Student: The target is the Fido domain-containing protein from Lactiplantibacillus fabifermentans.

Target sequence: MTVYLDAVQLQAMNKQLLAGTGERSFVRNSAGLDSIENLPKQRFFGTEAYPSLPAKLGITYIKLINLHCFEDANKRTAALALAMLADLNGWVLTYSNEELADLTIKVAALNDAQLDYDALYLAIENHLQPR

Starting minibinder: MSDLIDLFERLLSARNREERAKYMEEIEKRLDEFDDDEADMAKVILALALSISDKNEEAYERLMERFAEFVRRFLRRRR

Tutor: All structures and binding effects here are computed, not measured, and may be mistaken.

Student: Binder S51 grazes target V8, Q9 and A12, S53 hydrogen-bonds to target D6, and E58 touches target M1. Do S51→F, S53→H and E58→K leave the target bound more firmly?

Tutor: No, far less firmly, the predictions say. No reliable pose emerges, perhaps through crowding or the loss of that hydrogen bond.

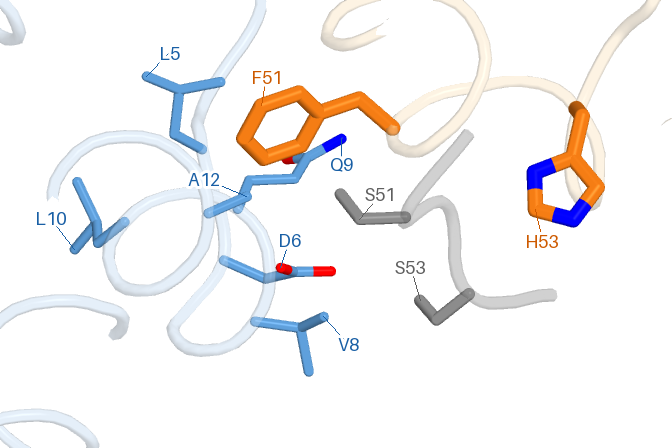
S51→F and S53→H overlaid on the earlier pose near target D6, V8 and Q9, with old side chains gray, new ones orange and target residues blue. Throughout, dashed lines are the polar contacts of just the one model drawn; the description keeps to bonds found in a majority of the models.

Student: Binder V44 touches target L80 and M84, L48 target Q9, A12, M13 and M84, and R62 target V3 and L88. Would V44→F, L48→N and R62→V give me a better binder?

Tutor: No, a far worse predicted binder, with no dependable placement. Polar asparagine may suit that greasy patch poorly.

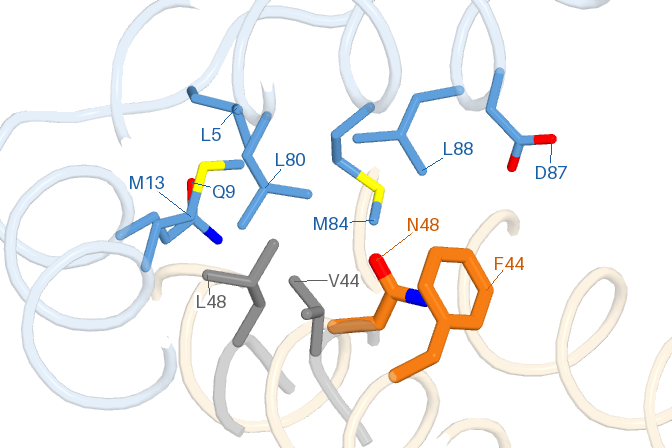
V44→F and L48→N overlaid on the earlier pose near target M13, L80 and M84.

Student: Binder V44 and I45 both touch target M84. Should V44→G with I45→F count as a gain of binding?

Tutor: Yes, a large predicted gain, and both carry forward. F45 rests against target M84, while G44 hardly makes contact. The pose shifts: binder E28 gains a hydrogen bond to target Q16, and binder N56 loses its bonds to target Y4 and Q9. A tiny residue beside a large one may seat the helix better.

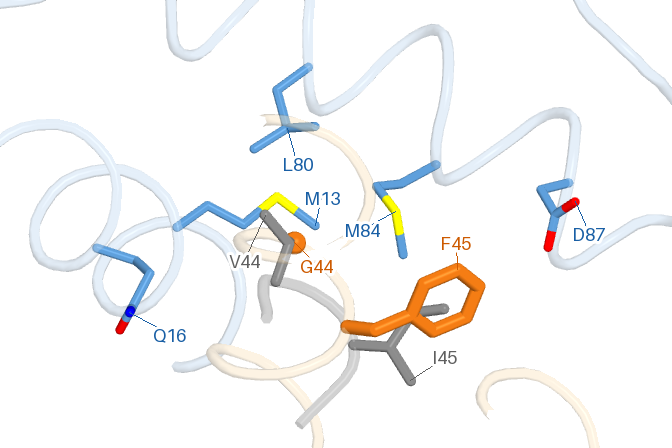
V44→G and I45→F near target L80 and M84.

Student: Binder E28 bonds to target Q16, D40 salt-bridges target R76, and Y60 has no steady contact. Are E28→L, D40→T and Y60→F together better, worse or equivalent?

Tutor: Far worse, as modelled, with no convincing pose. Removing two polar links is a plausible cause.

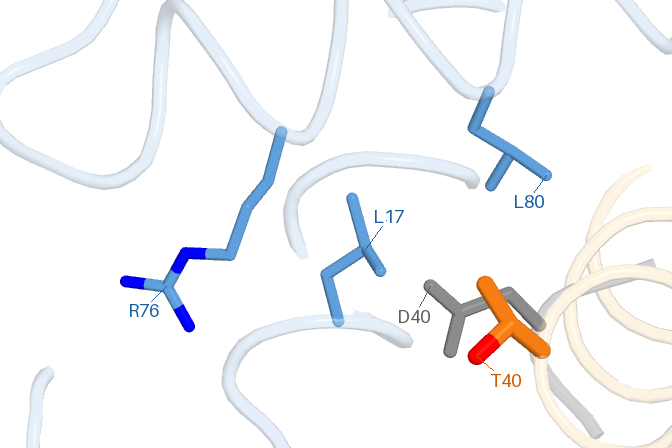
D40→T near target L17, R76 and L80.

Student: Binder K43 touches target Q16 and L17, F45 target M84, and A47 target A12 and M13. Is K43→R, F45→L and A47→Q an upgrade or a downgrade?

Tutor: A steep predicted downgrade, with uncertain docking. Glutamine may not fit alanine's space, though the effects are inseparable.

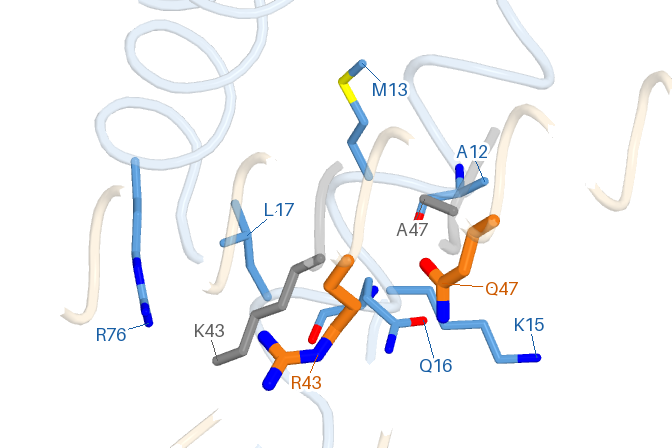
K43→R and A47→Q overlaid on the earlier pose near target A12, M13 and Q16.

Student: Is E28→Q, at the binder's link to target Q16, an improvement or a regression?

Tutor: Neither; it is predicted to perform on par, so E28 stays. Glutamine keeps the hydrogen bond, suggesting the charge is dispensable.

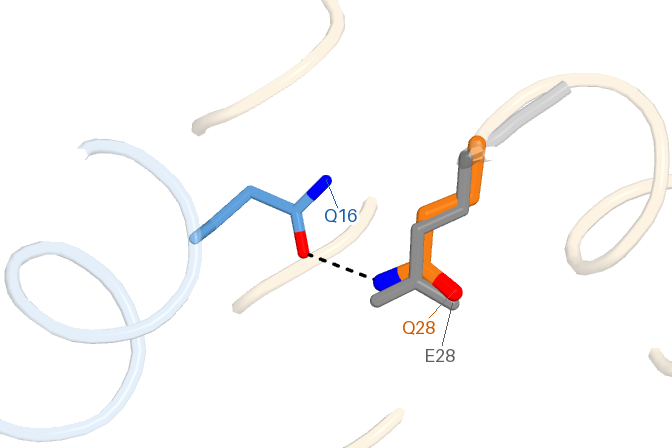
E28→Q beside target Q16.

Student: Binder D40 pairs with target R76, and F45 meets target M84. Do D40→Q and F45→E hold the target more firmly?

Tutor: No, far less firmly in the prediction, which finds no trustworthy pose. Losing a salt bridge and putting charge against methionine could both hurt.

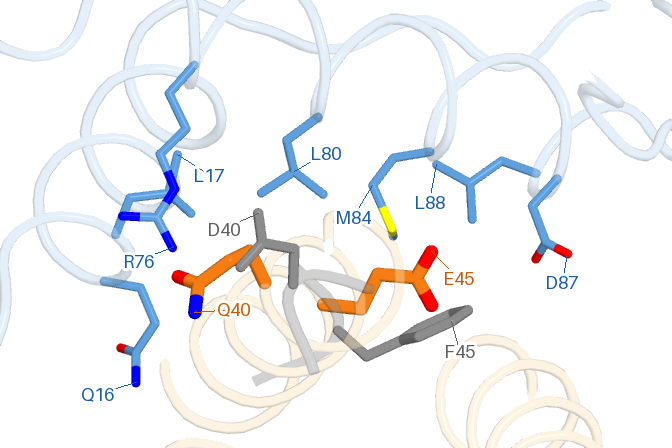
D40→Q and F45→E overlaid on the earlier pose near target R76 and M84.

Student: The binder's own I5 and R76 lack steady target contacts. Would I5→T and R76→E give a better binder?

Tutor: No, an equivalent one by prediction, and neither is kept. Both remain off the interface, though binder D32 now touches target G20.

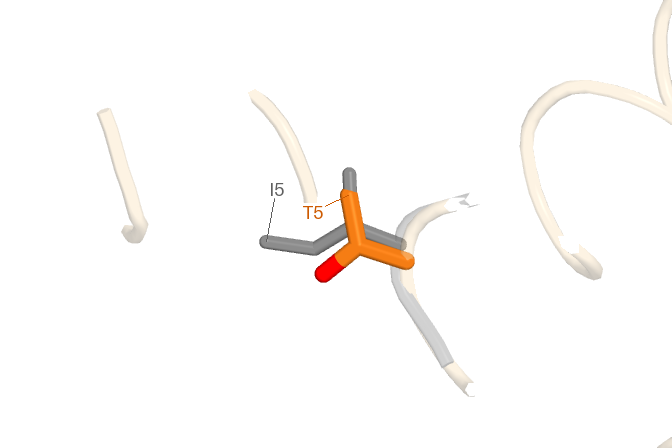
I5→T, with no target residue nearby.

Student: Binder D37 touches target N97, while R72 and R79 have no steady partner. Do D37→S, R72→E and R79→S gain binding?

Tutor: Yes, they gain predicted binding and all carry forward. S37 hydrogen-bonds to target N97 through backbone and side chain, and binder R73 salt-bridges target D87. Either could help.

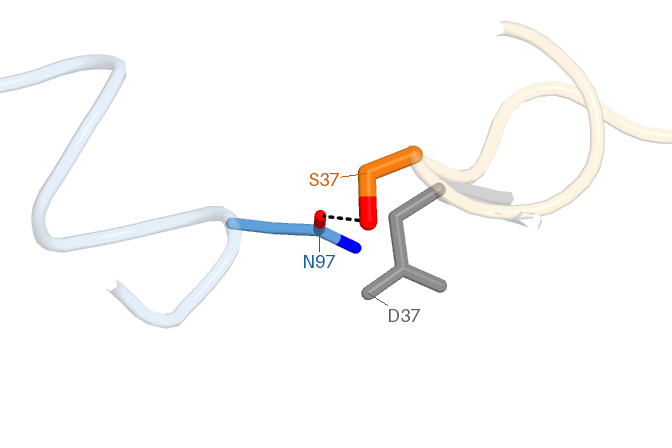
D37→S beside target N97.

Student: Binder R17, F34 and E61 make no lasting target contact. How do R17→N, F34→Y and E61→R rate: better, worse or equivalent?

Tutor: Far worse, as computed. They gain no contacts, and binder R66 leaves target L88, which hardly explains so large a drop.

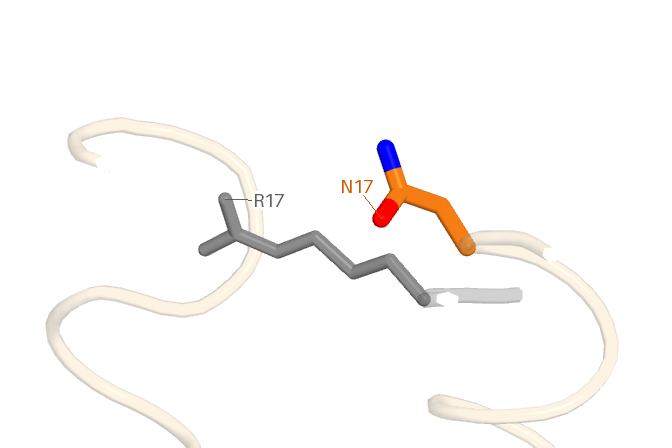
R17→N, with the old binder overlaid on the new pose and no target residue nearby.

Student: Binder R66 touches target L88 and R131, and R73 pairs with target D87. Is R66→M with R73→E an upgrade or a downgrade?

Tutor: A large predicted downgrade, without a reliable pose. Positive charge near target D87 may outweigh repulsion from target R131.

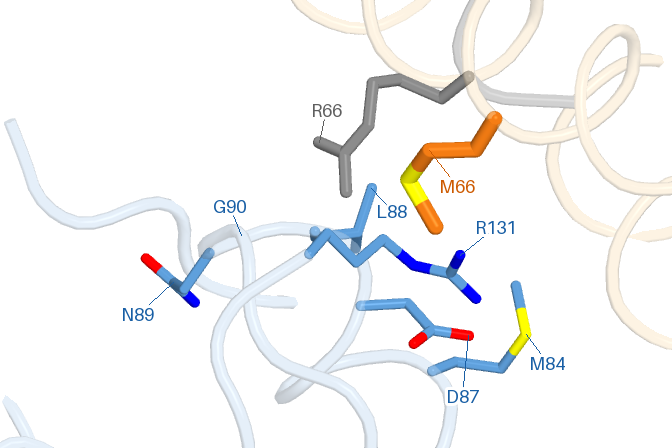
R66→M near target D87, L88 and R131.

Student: Binder E28 bonds to target Q16, S37 to target N97, and K43 touches target Q16 and L17. Do E28→R, S37→L and K43→H improve on the best design so far, or regress?

Tutor: A predicted improvement, and all three carry forward. R28 meets target Q16 and A19, and H43 retains lysine's packing. L37 keeps the backbone bond and reaches target A83 and L100, a plausible hydrophobic gain, though no mutation is isolated.

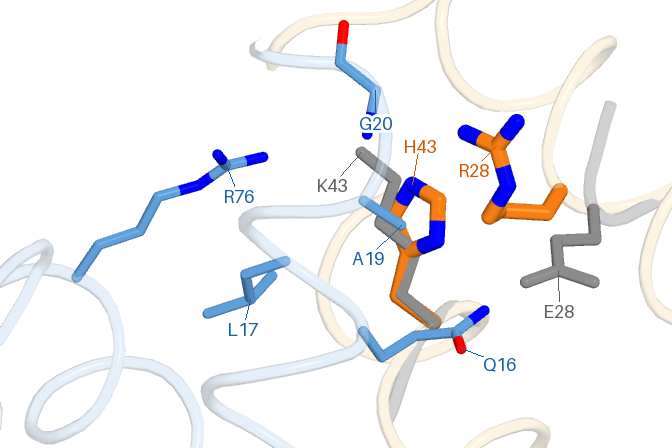
K43→H and E28→R near target Q16, L17 and A19.

Student: Binder L63 has no steady contact now. Does L63→F bind the target more firmly?

Tutor: No, less firmly, as modelled. F63 only brushes target L88 and salt bridges form elsewhere, so the contacts leave this unexplained.

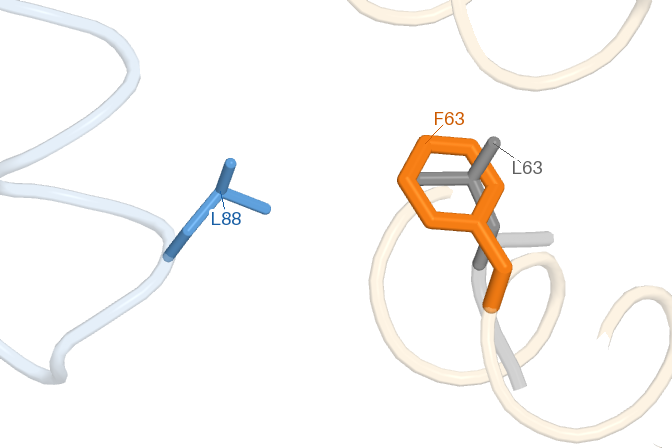
L63→F near target L88.

Student: Binder R28 touches target Q16 and A19, G44 skims target M13, L80 and M84, and F45 meets target M84. Would R28→L, G44→V and F45→I give a better binder?

Tutor: No, a far worse predicted binder, with no settled pose. This candidate undoes the glycine and phenylalanine pairing, probably unseating the helix.

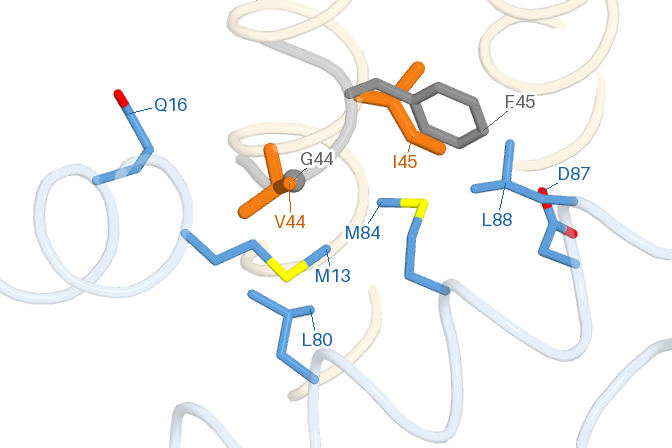
G44→V and F45→I near target M13, L80 and M84.

Student: Starting from those same contacts, do R28→I and F45→G gain binding?

Tutor: No, they lose much predicted binding. I28 scarcely reaches target Q16, and G45 scarcely reaches target M84. New contacts elsewhere apparently cannot replace that packing.

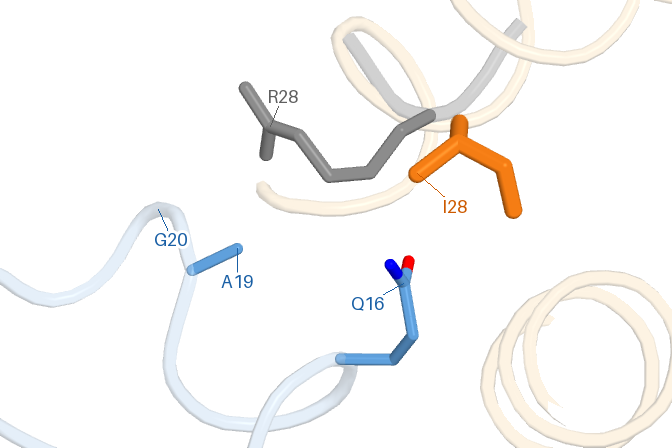
R28→I near target Q16, A19 and G20.

Student: Binder H43 lies against target Q16 and L17. Is H43→K better, worse or equivalent?

Tutor: Better, by prediction, and it is kept. Lysine loses that packing and sits near like-charged target R76, but binder L48 gains target M84 and L88, so the benefit may be indirect. Histidine probably does not explain the earlier improvement.

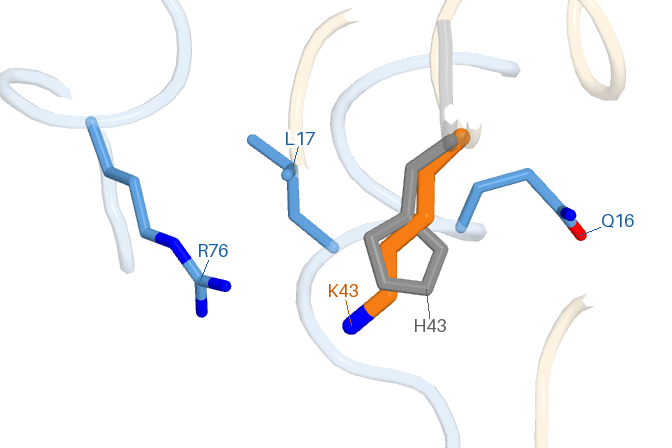
H43→K near target Q16, L17 and R76.

Student: Binder R28 bonds to target A19's backbone, L37 touches target A83 and L100, and D40 pairs with target R76. Is R28→L, L37→D and D40→I an upgrade or a downgrade?

Tutor: A large predicted downgrade. L28 touches target Q16 and D37 bonds to target N97, but I40 makes little contact. Losing the salt bridge and L37's packing likely costs more.

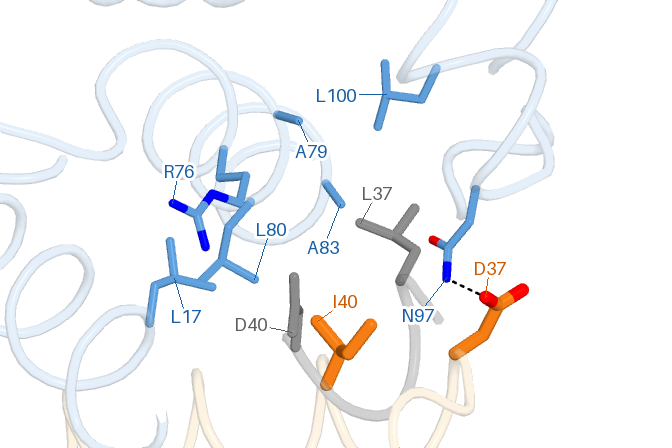
L37→D and D40→I near target R76, A83, N97 and L100.

Student: Which design is best overall?

Tutor: The one with E28→R, D37→L, V44→G, I45→F, R72→E and R79→S, predicted to bind far better than the start: MSDLIDLFERLLSARNREERAKYMEEIRKRLDEFDDLEADMAKGFLALALSISDKNEEAYERLMERFAEFVERFLRRRS

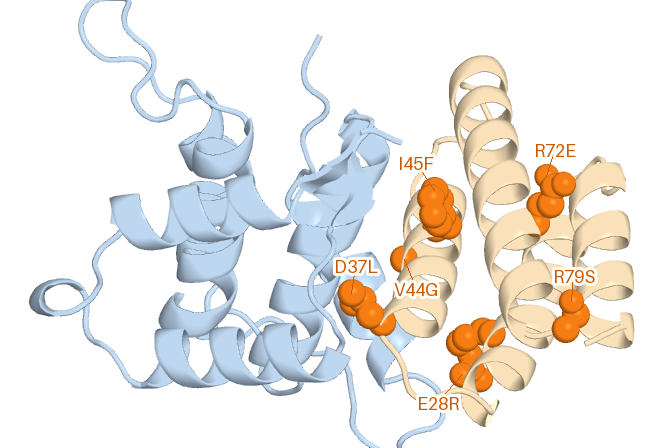
The final complex, target pale blue and binder pale orange, with side chains that differ from the start as orange spheres.

Student: What does this target want from a binder?

Tutor: The predictions favor a hydrophobic face on the binder's third helix: L37 against target A83 and L100, M41 and aromatic F45 against target M84, and L48 against target M13, M84 and L88, with small residues at binder 44 and 47.

Around it, they favor acidic D40 facing target R76, basic R66 facing target D87, a long polar side chain at binder 28 near target Q16 and A19, and lysine over histidine at binder 43.

They disfavor enlarging binder 44 or 47, replacing F45, making L48 polar, removing those salt bridges, or placing phenylalanine at 63. Most of these mutations come in groups, so their individual effects remain inferences.